Client: What is the target, and where does the binder sit?

Consultant: It is a DUF222 domain-containing protein from Microbacteriaceae. The site is a largely helical surface rich in alanine and leucine. All structures and binding outcomes here are computed predictions, with no assay behind them.

Client: The target sequence is MSDAPRSGPAPVDRIDATADPRTLLDTLATAAGRALPASVVDTVLSVERHRSIADRMAGRPGTVRSVRLTGVEETLTLAEDDGRLTTEAARVSGGVTIARRQPPVGQWLALFAGEVAAVATDAAGDAAEVSASLGRLGVRTADPFRVTDADVPAGLAALTATAQSRLTTEDGATVGRITALLVDALPRVAGSGEPEIVVRRTATSYLPDTLRAFTALPADWAATHRLANGSTPAEALRDQLAALEAAAVRMRDAAVGRDATEVLVNGRFLDDRFRASSLDLGD

The starting minibinder, two helices joined by a loop, is DERRLRELREENEKLFEKLLKLVKKYVDDDDFFFYDDDDPFFFNITNLFFQMYFLIISYSLRRFRRR

The two are predicted to dock like this:
């Protein structure tokens, strides 16, 4: 009995569970580089690498040691130093840093994802141009949740049918209520300028994005996996749909009452919810 | 062509799955909410990362369209 088996698979788990800070940095740099339009990526995303002698000899790019994003509202830096991650979020105004903080890594990651989306939106990339390019190559995108500005009621009807075939009965019913509210609100805000834009953005972006994001997840993972806040992605979907429904009710009621300001208030609520916004939390 | 597009989609899917797995290790607290619990305005990190995935798909495809 000289050789008792190693107690459990700890070495393999440690390798997976200790996915080191450098792997996080490399993955973020790759993801951000792909999420940002080519027109701005070299300007807003800065990636610092360290190349060992072996890396130089082999022609390898080295390991990522720092990722910095010059965002719309903040400049965000994540760096590895001696095996530890350090974070920085710097509020910049007129080229001058007016506030600086070091949020926990989890909070930093949320700020980063939001600023990537903000930069991409500001750079005026759009999904319609991407879809048209695929069409020119003879490739059809299988996007069952796409709602174009030209066909909002028809697009929402198709989106609802797809959601009801893929989601729980309850979530599908919520999507149906949201789309009905948007369809009712749309003619009432037609020609009203910004209120119409708000309703259209909810229909063409916020609701479709929510459904795309959820249905892109592996089903077992979405139903069972606990996020850091204790909820599963399925529970997060339910919460997001509830927020969309609440805003849609208020926008439809405001549209009936011809209250453009209330439509805009609910539009701002949704804009903020779909973007990271981190301001002025003190010195 | 169609093979390259399929390979790009598979690559992006693997990248996003890896990213979510890594993010999970560092996101473990509700303290990053920008509004209190009585405020209906919440930012959900899950939705922010799902939006980032959509951007990855969109702009990877723009690189592909270059001819």
């Amino acid at each position: 009995m000289s050789d008792a088996p190693r107690s459990g698979p700890a070495p393999v788990d440690r390798i997976d569970a200790t996915a080191d800070p450098r792997t996080l940095l490399d993955t973020l740099a790759t993801a951000a580089g792909r999420a940002l339009p080519a027109s701005v990526v070299d300007t807003v995303l800065s990636v610092e690498r360290h190349r060992s002698i072996a890396d130089r000899m082999a022609g390898r790019p080295g390991t990522v040691r720092s990722v910095r994003l010059t965002g719309v509202e903040e400049t965000l830096t994540l760096a590895e130093d001696d095996g530890r991650l350090t974070t920085e979020a710097a509020r910049v105004s007129g080229g001058v840093t007016i506030a600086r903080r070091q949020p926990p890594v989890g909070q930093w990651l949320a700020l980063f994802a939001g600023e990537v989306a903000a930069v991409a939106t500001d750079a005026a990339g759009d999904a319609a141009e991407v879809s048209a390019s695929l069409g020119r190559l003879g490739v059809r995108t299988a996007d069952p949740f796409r709602v174009t500005d030209a066909d909002v009621p028809a697009g929402l009807a198709a989106l609802t049918a797809t959601a009801q075939s893929r989601l729980t009965t309850e979530d599908g019913a919520t999507v149906g209520r949201i789309t009905a509210l948007l369809v009712d609100a749309l003619p009432r805000v037609a020609g009203s300028g910004e209120p119409e834009i708000v309703v259209r953005r909810t229909a063409t972006s916020y609701l479709p994005d929510t459904l795309r994001a959820f249905t892109a997840l592996p089903a077992d993972w979405a139903a069972t996996h606990r996020l850091a806040n204790g909820s599963t992605p399925a529970e997060a979907l339910r919460d997001q749909l509830a927020a969309l429904e609440a805003a849609a009710v208020r926008m439809r009621d405001a549209a009936v009452g011809r209250d453009a300001t209330e439509v805009l208030v609910n539009g701002r609520f949704l804009d903020d919810r779909f973007r990271a916004s981190s301001l002025d939390l003190g010195d | 062509d169609e093979r390259r597009l399929r390979e790009l989609r598979e690559e992006n899917e693997k990248l996003f799955e890896k990213l979510l797995k890594l993010v999970k290790k560092y996101v473990d607290d509700d303290d990053f909410f920008f509004y209190d619990d009585d405020d209906p305005f919440f930012f959900n990190i899950t939705n922010l990362f799902f939006q980032m995935y959509f951007l990855i798909i969109s702009y990877s495809l723009r690189r592909f369209r270059r001819r």

With each candidate compared against the parent sequence, the best so far, what does Asn12Gln + Phe49Leu do?

Consultant: Predicted affinity falls sharply, and no reliable pose emerges. Binder Asn12 hydrogen-bonds to target Arg34, while Phe49 rests against target Leu109 and Ala113. A longer amide might misplace the bond, or leucine might underfill the space.

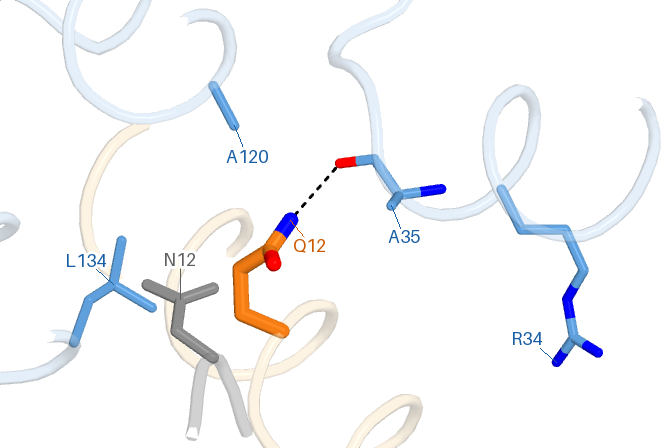
Asn12Gln near target Arg34 and Ala35, with old side chains gray, new ones orange and target residues blue. Dashes in these pictures mark polar contacts in a single prediction; the description keeps to bonds found in a majority of the models.

Client: What about Arg9Leu + Ile56Met?

Consultant: That is a predicted gain, and it becomes the parent sequence. In the first helix, Arg9 has no lasting contact, whereas leucine meets target Trp221, a suitable nonpolar partner. In the second, Met56 keeps isoleucine's contacts with target Ala31, Arg34 and Ala35. The pose also shifts, bringing binder Phe41 against target Pro195 and Met251, so neither replacement earns sole credit.

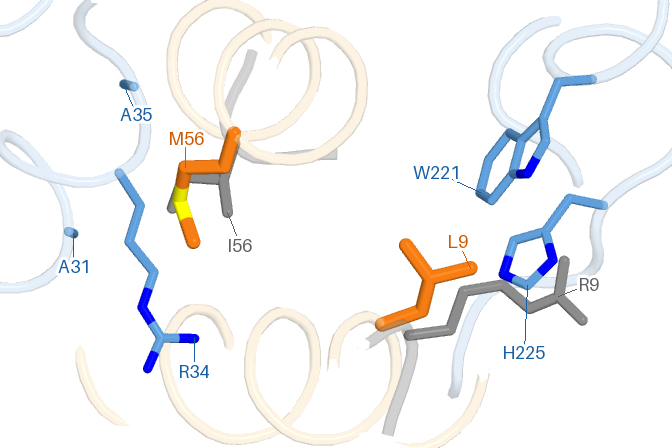
Arg9Leu + Ile56Met with target Trp221, Ala31, Arg34 and Ala35, the old binder overlaid on the new pose.

Client: And Asp38Lys + Met56Gln?

Consultant: A large predicted loss, with no dependable placement. Glutamine puts a polar amide where methionine covers target alanines, which may be costly. Binder Asp38, in the loop, has no steady partner, but reversing its charge could also matter.

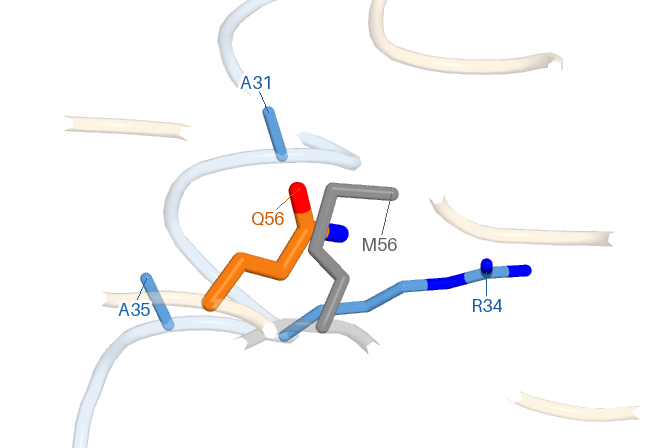
Met56Gln beside target Ala31, Arg34 and Ala35.

Client: How does Val23Trp + Thr46Phe fare?

Consultant: Predicted affinity drops steeply, leaving the pose uncertain. Binder Val23 already touches target Leu109, so tryptophan may crowd that spot. Thr46 makes no stable target contact, though a ring there could disturb the binder's own packing.

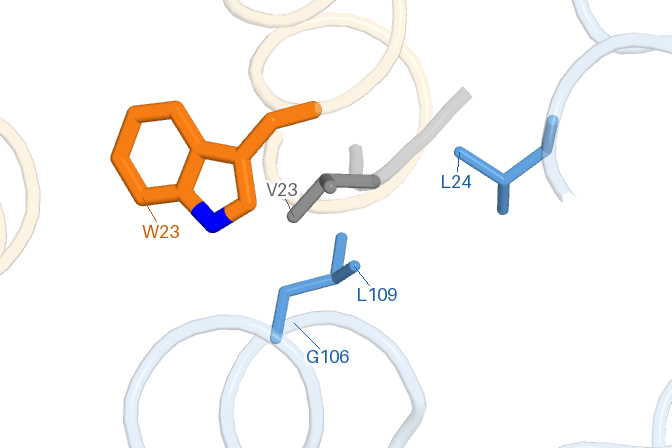
Val23Trp among target Leu24, Gly106 and Leu109.

Client: What happens with Asp31Glu?

Consultant: Predicted affinity is essentially unchanged, so the parent sequence stays. Neither acid holds a target contact from this loop position, and the charge is preserved.

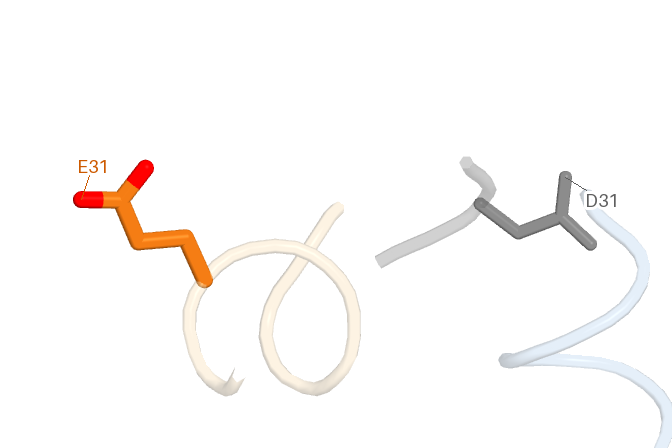
Asp31Glu, the old binder overlaid on the new pose, with no target residue close enough to draw.

Client: What of Phe43Trp + Tyr53Leu?

Consultant: It is expected to hurt badly. Binder Phe43 grazes target Tyr206 and Tyr53 lies against target Leu227; neither new side chain keeps a steady contact. The binder also moves, separating its Leu9 from target Trp221 and its Phe41 from target Pro195, which may compound the damage.

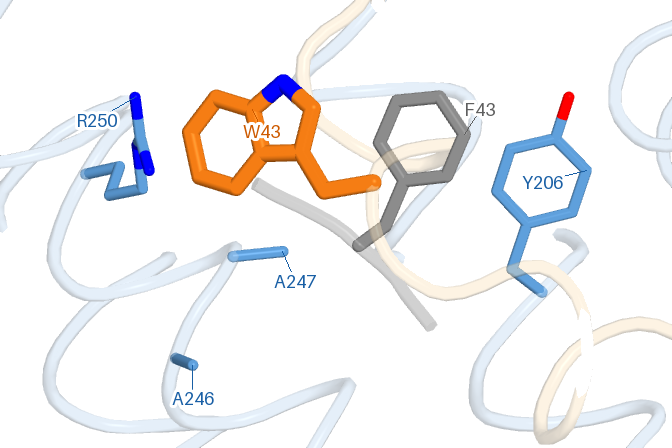
Phe43Trp near target Tyr206, Ala247 and Arg250.

Client: And Asp38Ile alone?

Consultant: Predicted affinity decreases greatly, and the binder has no trustworthy pose. Target contacts do not explain this, since Asp38 has no persistent ones. Aspartate may help shape the loop, which would also fit the earlier lysine result.

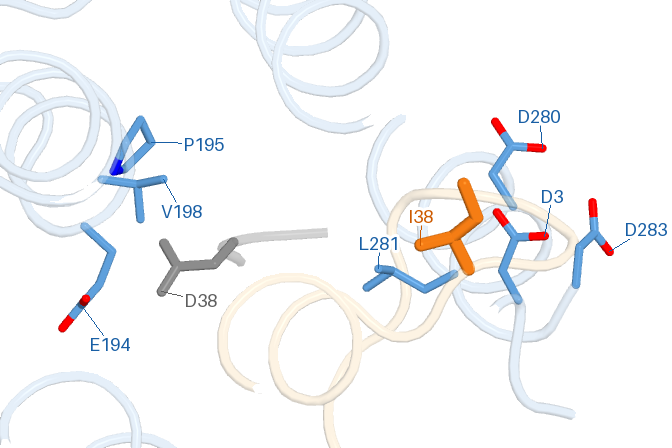
Asp38Ile overlaid on the parent sequence's pose, near target Glu194, Pro195 and Val198.

Client: What does Pro40Gln + Phe42Asn do?

Consultant: Predicted affinity holds about level, and neither is kept. Binder Pro40 sits against target Ala254, while glutamine only brushes target Arg250. Asparagine gives up Phe42's faint contact with target Ala247 and Arg250. These contacts seem to contribute little in this pose.

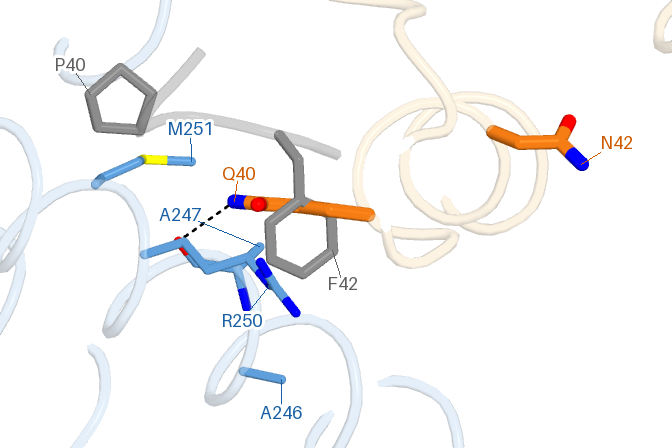
Pro40Gln + Phe42Asn near target Ala247 and Arg250, the old binder overlaid on the new pose.

Client: How about Asn12Tyr + Ser58Asp?

Consultant: The predicted loss is severe, with no convincing pose. Tyrosine removes the amide that bonds to target Arg34. Aspartate puts charge where binder Ser58 skims the nonpolar target residues Ala216 and Leu217. Either could be responsible.

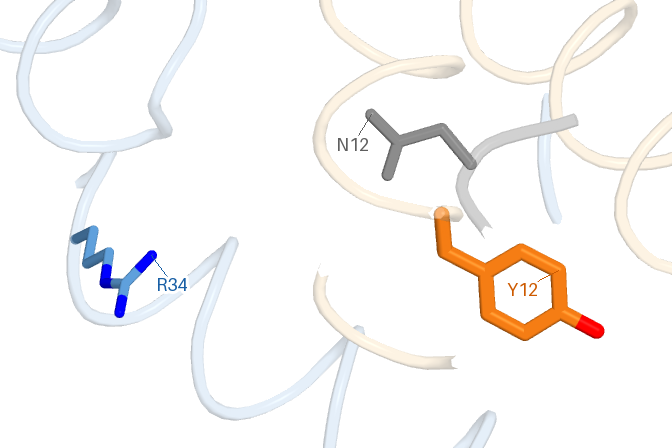
Asn12Tyr beside target Arg34.

Client: And Glu13Trp + Leu22Trp?

Consultant: Predicted affinity falls a long way, and the placement becomes unreliable. Binder Glu13 hydrogen-bonds to target His225 and touches Leu227 and Ala228, while binder Leu22 fits against target Thr23, Leu24 and Thr27. Bulky rings may not fit these already occupied spots.

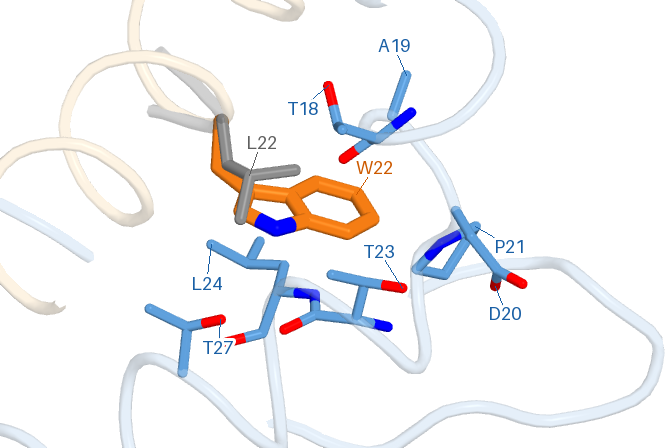
Leu22Trp overlaid on the parent sequence's pose, near target Thr23, Leu24 and Thr27.

Client: What about Ser58Ala?

Consultant: It is expected to help, and joins the parent sequence. Serine lightly touches target Ala216 and Leu217, and alanine only Ala216, so added contact is not the explanation. Alanine may stabilize the second helix and avoid leaving a hydroxyl against a nonpolar surface.

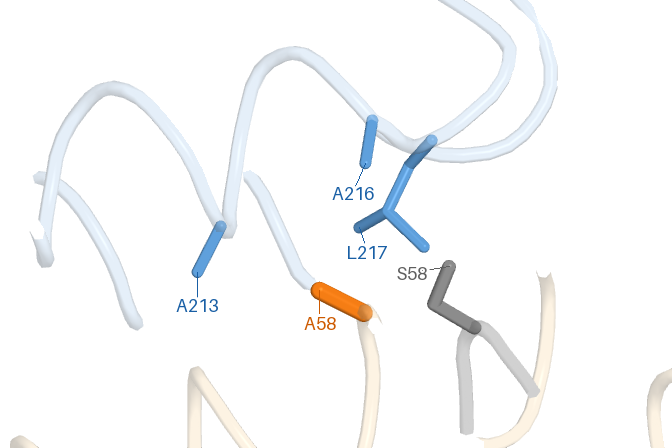
Ser58Ala near target Ala213, Ala216 and Leu217.

Client: What comes of Phe54Trp + Tyr59Glu?

Consultant: Predicted affinity rises, and both are carried forward. Tryptophan keeps phenylalanine's contacts with target Ala213, Ala236 and Gln240 and adds Thr210, Phe214 and Leu237, suggesting room for a larger ring. Glutamate retains tyrosine's contacts with target Ala35, Leu36 and Pro37, reaches Arg34 and hydrogen-bonds to the Ala38 backbone. The pose shifts too, and the two contributions cannot be separated.

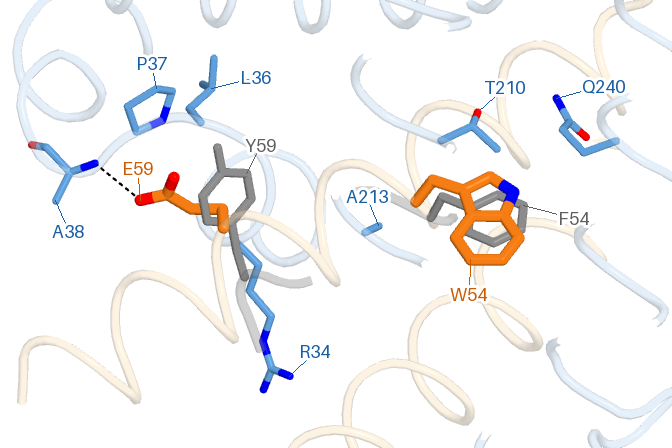
Phe54Trp + Tyr59Glu with target Thr210, Ala213, Gln240, Arg34 and Ala38.

Client: And Leu9Asn + Phe43Ala?

Consultant: That brings a heavy predicted loss. In the current parent sequence, Leu9 touches target Leu217 and Trp221, and Phe43 nestles among target Val198, Thr202, Tyr206, Leu244, Ala247 and Met251. Both replacements lose their contacts and the binder shifts, plausibly because two hydrophobic anchors go at once.

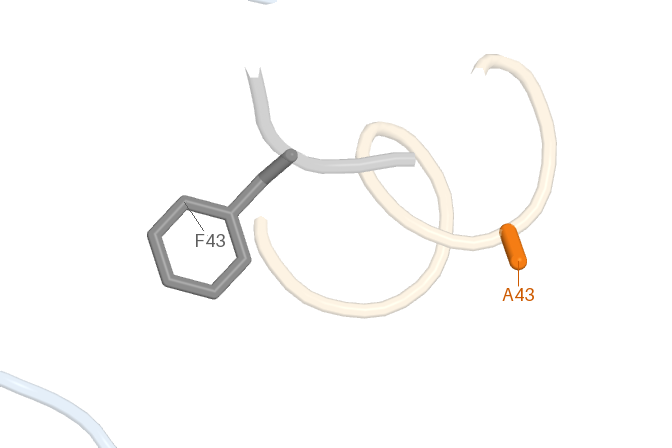
Phe43Ala, the old binder overlaid on the new pose, with no target residue close enough to draw.

Client: How does Leu9Val + Asn12Tyr compare?

Consultant: Predicted affinity decreases markedly. In an altered pose, valine meets target Val139 instead of Leu217 and Trp221, and tyrosine leans on target Arg34 without asparagine's hydrogen bond. Every Asn12 replacement accompanies a large predicted loss, which suggests the bond matters, though none is made alone.

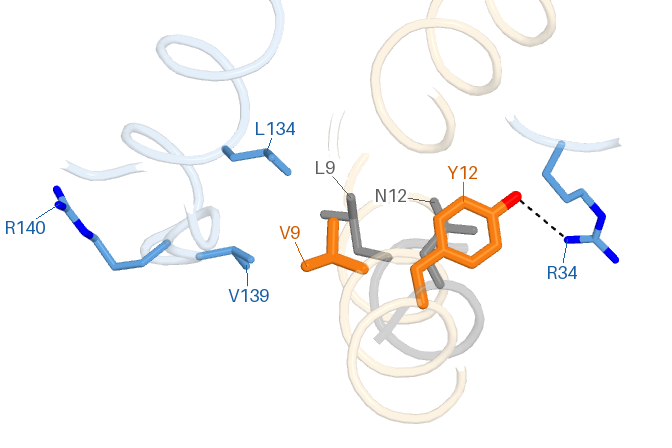
Leu9Val + Asn12Tyr near target Val139 and Arg34, the old binder overlaid on the new pose.

Client: What about Glu17Asp + Ile57Ser?

Consultant: There is no appreciable change in predicted affinity, so the parent sequence stands. As the pose shifts, binder position 17 trades target Ala228 for a salt bridge with Arg140, and position 57 trades target Ala213 for Leu134. Binder Leu9 finds target Leu137 and Val139, so new contacts may offset lost ones.

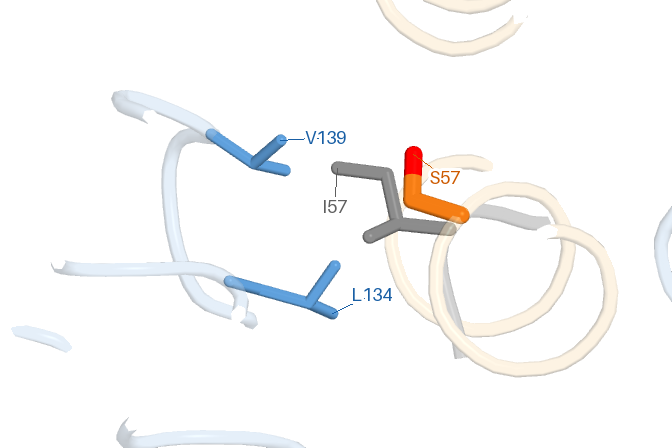
Ile57Ser near target Leu134 and Val139, the old binder overlaid on the new pose.

Client: Which design is best overall?

Consultant: The one carrying Arg9Leu + Phe54Trp + Ile56Met + Ser58Ala + Tyr59Glu, with a confidently modelled interface and a large predicted gain over the start. Its sequence is DERRLRELLEENEKLFEKLLKLVKKYVDDDDFFFYDDDDPFFFNITNLFFQMYWLMIAESLRRFRRR

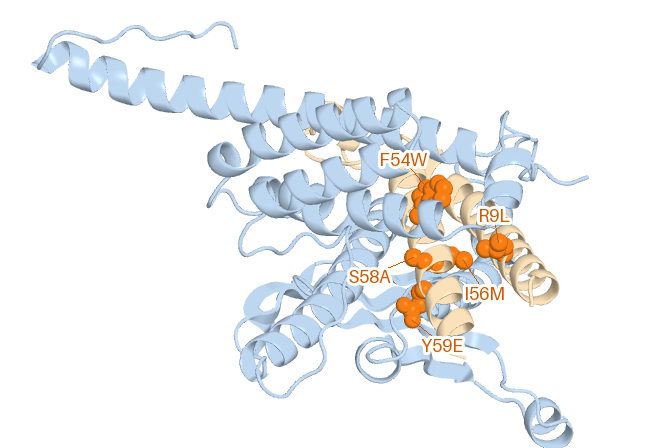
The whole final complex, target pale blue and binder pale orange, with side chains that differ from the start as orange spheres.

Client: So what does this target want from a binder?

Consultant: The predictions favor nonpolar side chains of fitting size, remembering that most evidence comes from paired replacements. On the binder, that means Leu9 against target Leu217 and Trp221, Leu22, Val23 and Phe49 along the target's Leu24 and Leu109 face, and Met56 over target Ala31 and Ala35. Binder Phe41 and Phe43 cover the patch around target Val198 and Met251, Trp54 fills the space by target Phe214, and position 58 suits a small alanine.

Favored polar contacts run from binder Asn12 to target Arg34, Glu13 to target His225, and Glu59 to the target's Ala38 backbone. The predictions also favor keeping binder Asp38, despite its lack of steady contacts. They argue against tryptophan at binder positions 13, 22, 23 and 43, and against making the nonpolar anchors at 9, 43 and 56 smaller or polar.